Biochemist: The target is a VRR-NUC domain-containing protein, or possibly one domain of it: MKETTLEKYLVKEITKLNGLCLKWVAPGTRGVPDRIIIMPEGKTYFVEMKQEKGKLHPLQKYVHRQFENRDHRVYVLWNKEQVNTFIRMVGGTFGD

The starting binder is a nanobody, numbered sequentially rather than by an antibody scheme: EVQLVESGGGLVQAGGSLRLSCVASGIDFRGFQMAWYRQPPGNERDWVATIIGRFEMLADSVKGRFTVSRDNAKNTLYLQMNSLEPEDTATYYCWDWYDDIWGQGTLVTVSS

Where does it sit?

Structural biologist: Across the target's Y75 to L77 strand, nearby loops bearing K55 and W78, and helices around R65 and Q82. All structures and binding effects here are computed, not measured. Each trial modifies the best design so far, the template.

Biochemist: The first trial is F55->S + Y98->V. In CDR2, F55 rests on target M89. In CDR3, Y98 lies against target H64 and R65 and hydrogen-bonds to K61 and E68. Does the grip tighten or loosen?

Structural biologist: Neither, by prediction, so the template stays. S55 grazes target R73 and Y75, and V98 meets K61. New salt bridges, from binder R54 to target D71 and binder D60 to target R88, may offset the lost contacts.

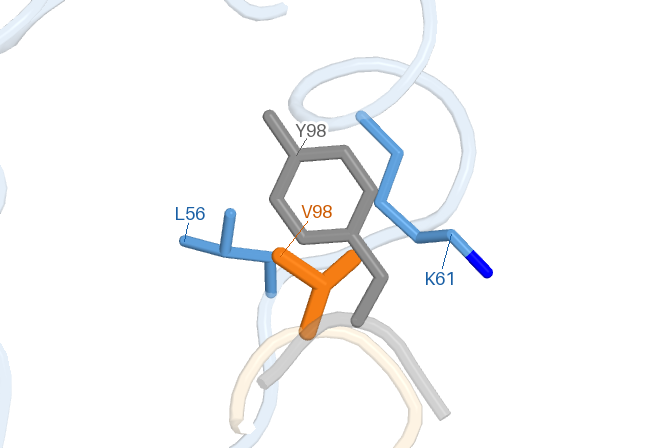
Y98->V near target L56 and K61, with the old side chain gray, the new one orange and target residues blue. Throughout, dashed lines are the polar contacts of just the one model drawn; the text counts only contacts that most of the models share.

Biochemist: Does G31->V + F32->W + I52->L + Y98->E help or hurt? In CDR1, G31 brushes target E68 and F32 has no stable partner. I52, in CDR2, sits on target R73 and Y75, and Y98 is as before.

Structural biologist: It is predicted to hurt. No reliable pose emerges, so contacts cannot tell us which mutation matters.

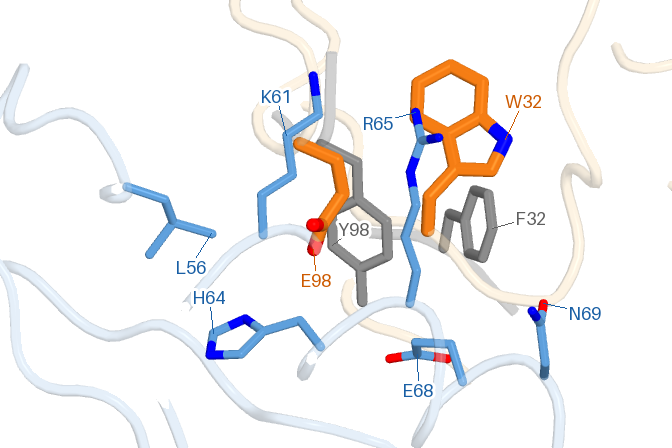
Y98->E and F32->W overlaid on the template's pose, near target K61, H64, R65 and E68.

Biochemist: Would M57->L + A59->R + W97->F + Y98->D mature affinity? M57 covers target L77, Q82 and T85, A59 skims E81, and W97, beside Y98, meets L56, H64 and V76.

Structural biologist: No, predicted affinity erodes, and the pose is uncertain. An acid at 98 again accompanies a loss, though never as the only mutation.

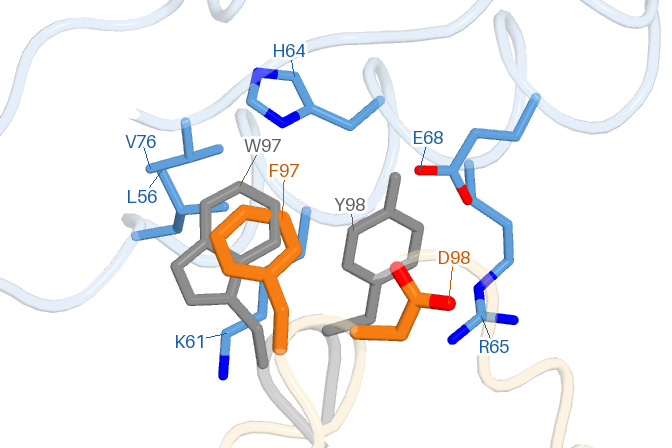
W97->F and Y98->D near target L56, H64, R65 and V76.

Biochemist: With G31->A + F32->P + F55->L + Y98->L, all at positions we have met, would it hold more firmly?

Structural biologist: Yes, more firmly in the prediction, and this becomes the template. L55 reaches target Y75 and T85 as well as M89, while L98 lies against target L56, K61 and R65. A31 and P32 add little contact. The leucines may fit these surfaces better than rings, but the credit is shared among all four mutations.

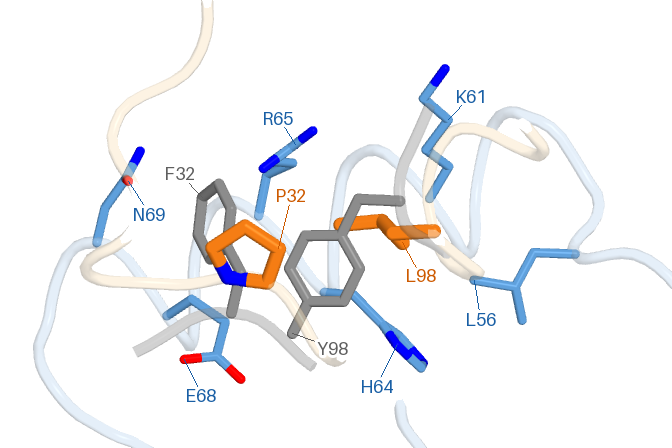
Y98->L and F32->P near target L56, K61, R65 and E68.

Biochemist: How would A31->R + D100->N fare? A31 just reaches target E68, and D100, in CDR3, forms a salt bridge with target K55.

Structural biologist: Likely far worse than the template, with no dependable pose. Asparagine lacks the charge for that bridge, and arginine may crowd position 31. Either could be responsible.

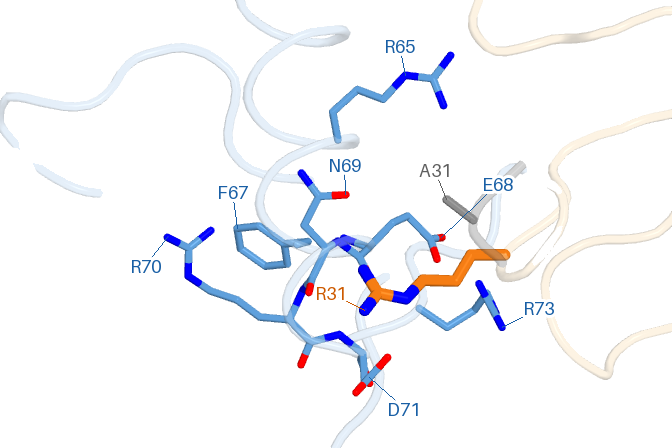
A31->R overlaid on the template's pose, near target R65, E68 and R73.

Biochemist: Would R30->F + D99->N bind better or worse? R30, in CDR1, hardly meets target E68, while D99 has salt bridges to target K61 and R65.

Structural biologist: Better, as modelled, and both are carried forward. F30 settles against target R65 and E68, and N99 only grazes K61. Long charged side chains have hydrocarbon stems that a ring can cover, which may outweigh the lost bridges.

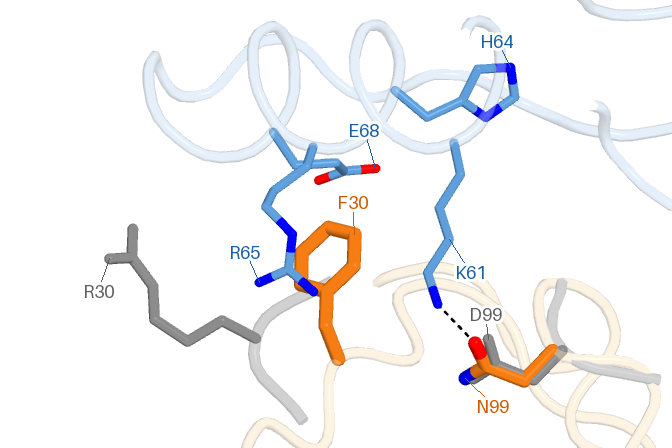
R30->F and D99->N near target K61, H64, R65 and E68.

Biochemist: Does F30->Q + D100->L tighten or loosen the grip? It replaces that ring and the bridge to target K55.

Structural biologist: It is predicted to loosen it greatly. Q30 only skims target E68 and N69, and L100 turns to target L56. Binder Y37 and W95 also lose interactions with target W78, so the damage seems to spread.

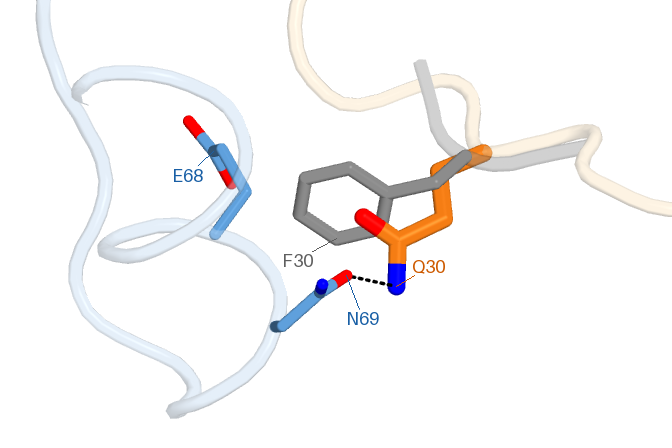
F30->Q near target E68 and N69.

Biochemist: Does I52->V + L58->F help or hurt? I52 rests on target R73 and Y75, and L58 brushes target E81.

Structural biologist: The prediction is that it hurts. Both new residues keep the same partners, though binder Y37 loses its hydrogen bond to target W78. Valine may fill the space less well, but the contacts explain little.

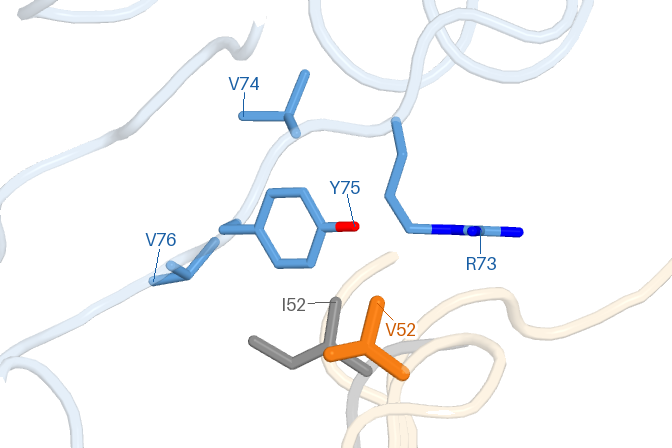
I52->V beside target R73 to V76.

Biochemist: Would I52->G alone, removing the side chain over target R73 and Y75, mature affinity?

Structural biologist: No, computed affinity falls steeply and the pose becomes unreliable. Isoleucine probably supplies needed nonpolar bulk, and glycine may also slacken CDR2.

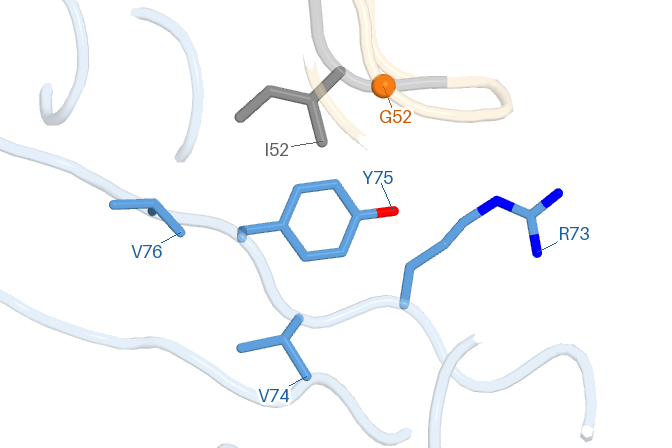
I52->G beside target R73 to V76.

Biochemist: Would F30->S + D100->N hold more firmly? Those residues currently engage target R65, E68 and K55.

Structural biologist: No, far less firmly by prediction, without a credible pose. Losing either the ring or the charge could explain it. D100 looks valuable, but none of these trials changes it alone.

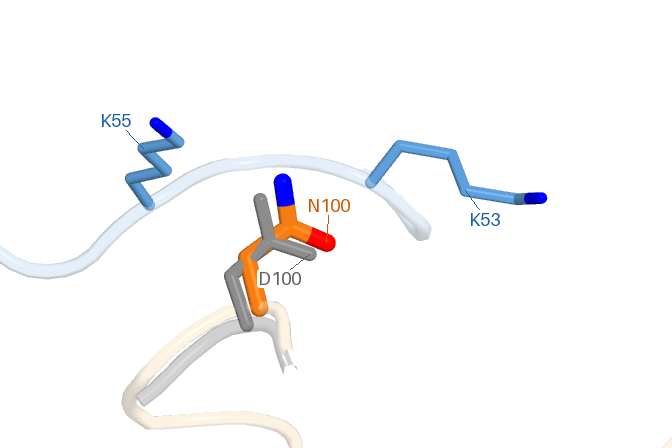
D100->N overlaid on the template's pose, near target K53 and K55.

Biochemist: How would G53->P + L55->T fare? In CDR2, G53 grazes target R73, and L55 covers target Y75, T85 and M89.

Structural biologist: Likely much worse than the template, with the placement unresolved. Proline may strain the loop, and threonine offers less nonpolar surface than leucine.

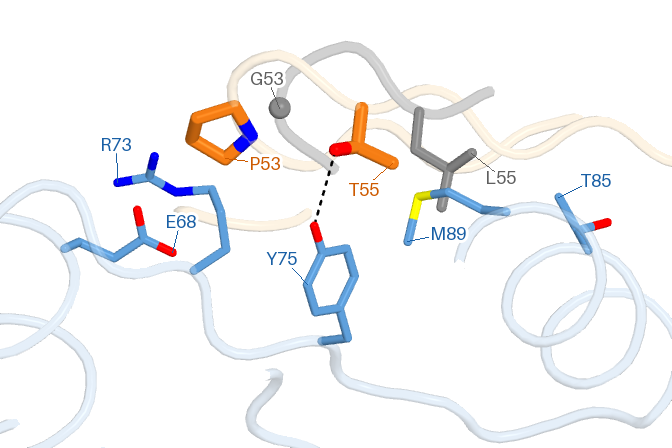
G53->P and L55->T near target R73, Y75, T85 and M89.

Biochemist: Would F30->E + M57->V bind better or worse? F30 lies on target R65 and E68, and M57 on L77, Q82 and T85.

Structural biologist: Much worse, as computed, again with no trustworthy pose. Glutamate could be repelled by target E68, and valine may lack methionine's reach. We cannot separate the two.

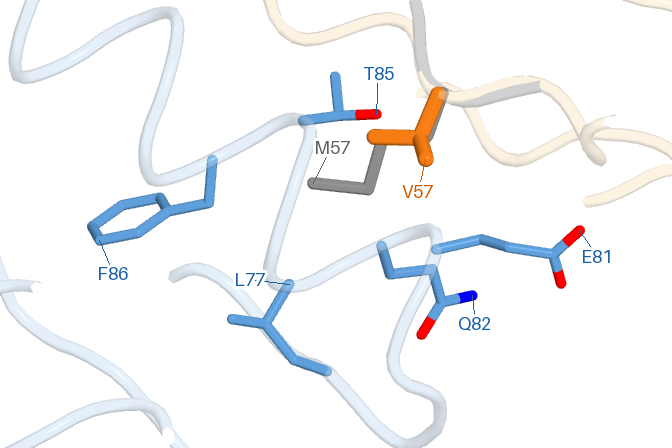
M57->V overlaid on the template's pose, near target L77, Q82 and T85.

Biochemist: F30->R alone swaps the ring on target R65 and E68 for the original residue. Tighter or looser?

Structural biologist: Far looser, in the prediction. R30 merely brushes target N69, and a new hydrogen bond from binder N99 to target R65 does not compensate. This isolates the value of F30, which probably lies in its packing.

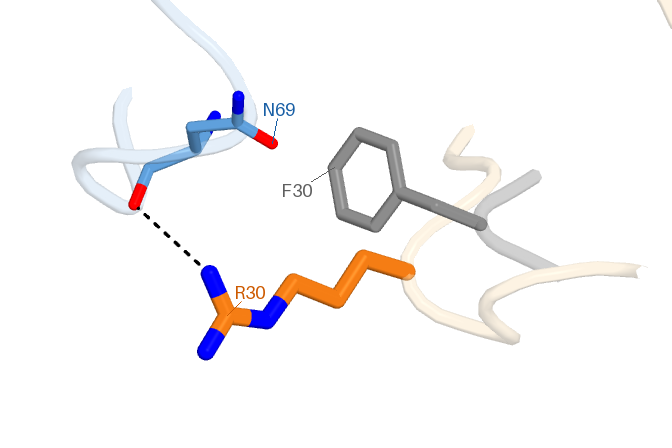
F30->R near target N69.

Biochemist: Does T50->N + W95->Y help or hurt? T50, in CDR2, skims target W78 and Q82, while W95, in CDR3, leans on W78.

Structural biologist: Neither, by prediction, so the template stands. N50 gains a hydrogen bond to target Q82, but Y95 has no lasting contact and binder Y37 loses its bond to target W78. These may cancel.

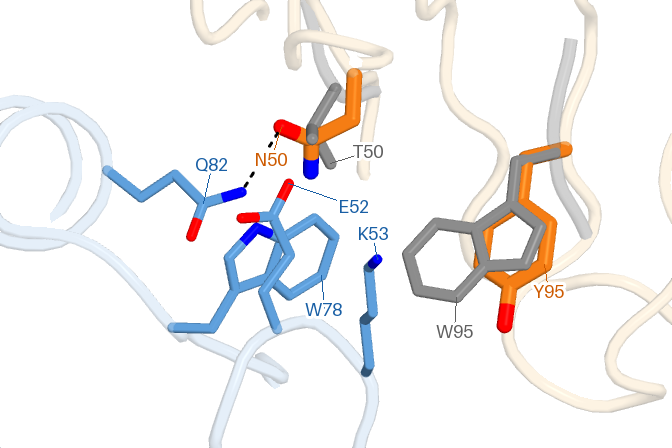
T50->N and W95->Y near target W78 and Q82.

Biochemist: Would W97->V mature affinity? That CDR3 tryptophan now touches target K50, L56, H64, V76 and W78.

Structural biologist: Yes, predicted affinity rises greatly, and this is the new template. V97 keeps only target V76 and W78, while binder L98 gains target H64. Perhaps the large ring crowds the site and valine lets the loop settle. Touching more residues need not mean fitting better.

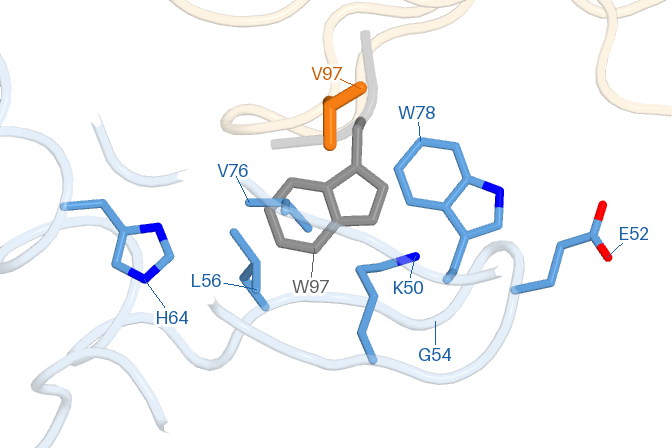
W97->V among target K50, L56, H64, V76 and W78.

Biochemist: G53 barely reaches target R73. Would G53->E hold more firmly?

Structural biologist: No, less firmly, as modelled. E53 does form a salt bridge with target R73, but binder Y37 loses a hydrogen bond to target E52. The bridge may not repay the loss of glycine's backbone freedom, which would fit the proline variant too.

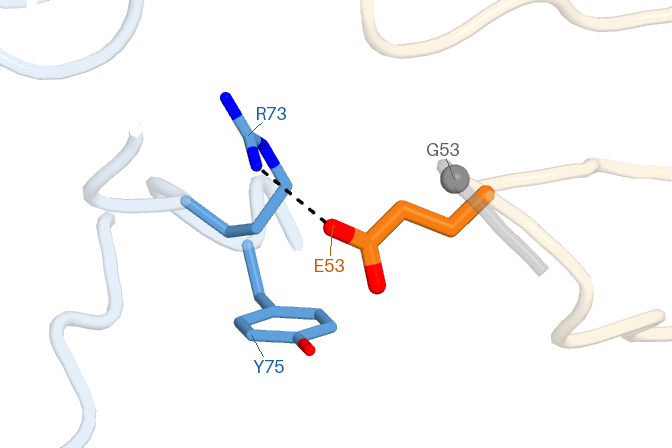
G53->E near target R73 and Y75.

Biochemist: How would V97->M fare, given that valine sits on target V76 and W78?

Structural biologist: Likely worse than the template. M97 keeps target V76 but trades W78 for L56, and binder L98 loses target H64. As with tryptophan, a longer side chain seems to keep the loop from seating well.

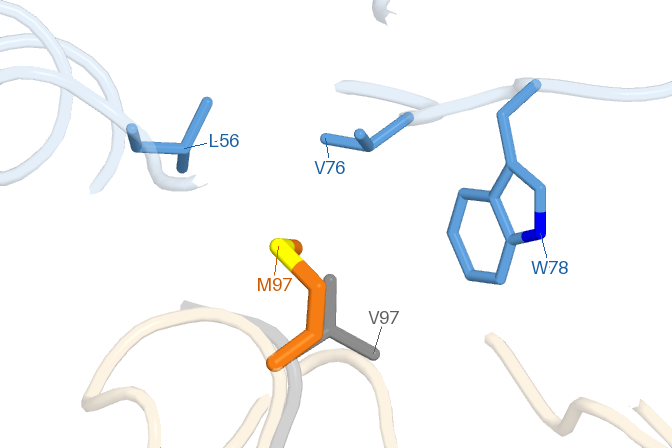
V97->M near target L56, V76 and W78.

Biochemist: Would L55->S bind better or worse? The leucine now contacts target Y75, M89 and F94.

Structural biologist: Far worse, in the prediction. S55 scarcely reaches target Y75 and M89, the binder shifts, and its Y37 lets go of target E52 and W78. Leucine appears to anchor this pose. Serine was tolerated in the first trial, but in a different background and with new salt bridges nearby.

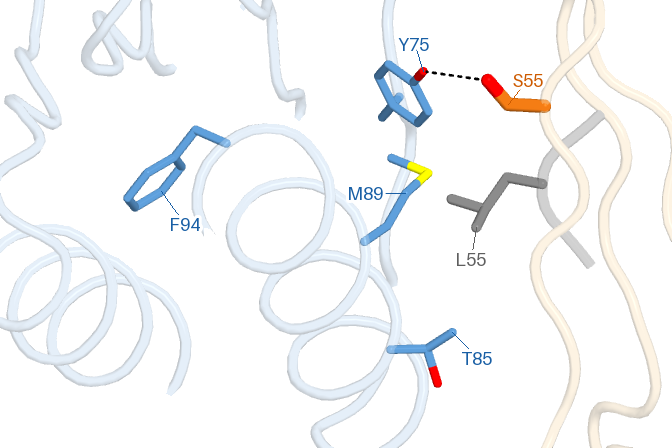
L55->S near target Y75, T85, M89 and F94.

Biochemist: Which design comes out best overall?

Structural biologist: The one carrying R30->F + G31->A + F32->P + F55->L + W97->V + Y98->L + D99->N. It has a confidently modelled interface and is predicted to bind far better than the start.

Its sequence is: EVQLVESGGGLVQAGGSLRLSCVASGIDFFAPQMAWYRQPPGNERDWVATIIGRLEMLADSVKGRFTVSRDNAKNTLYLQMNSLEPEDTATYYCWDVLNDIWGQGTLVTVSS

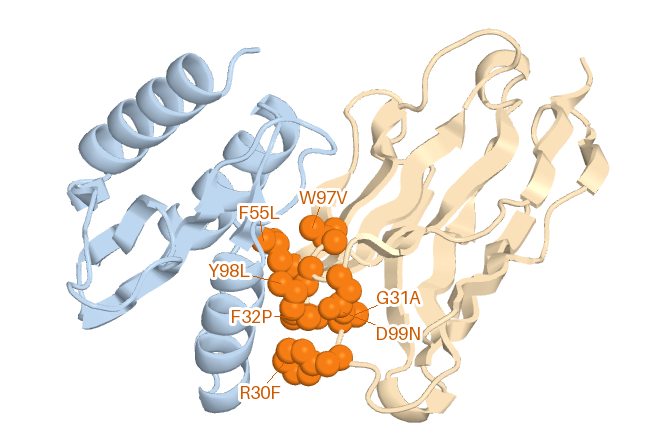
The final complex, target pale blue and binder pale orange, with side chains that differ from the start as orange spheres.

Biochemist: So what does this target want from a binder?

Structural biologist: The predictions favor well-fitted nonpolar side chains. Single mutations support phenylalanine at 30 against target R65 and E68, isoleucine at 52 on R73 and Y75, leucine at 55 against Y75, M89 and F94, and compact valine at 97 on V76 and W78. They also favor glycine at 53 over glutamate.

Evidence from combined mutations is less certain, but supports leucine at 98, methionine at 57 and aspartate at 100 facing target K55. Binder Q33 hydrogen-bonds to the backbone of target V76, and framework Y37 and W47 pack against target W78, though none of these was varied.

The predictions argue against polar replacements at 30 or 55, shrinking 52, enlarging 97 and, more tentatively, acids at 98. They give no reason to sacrifice fit for an extra salt bridge.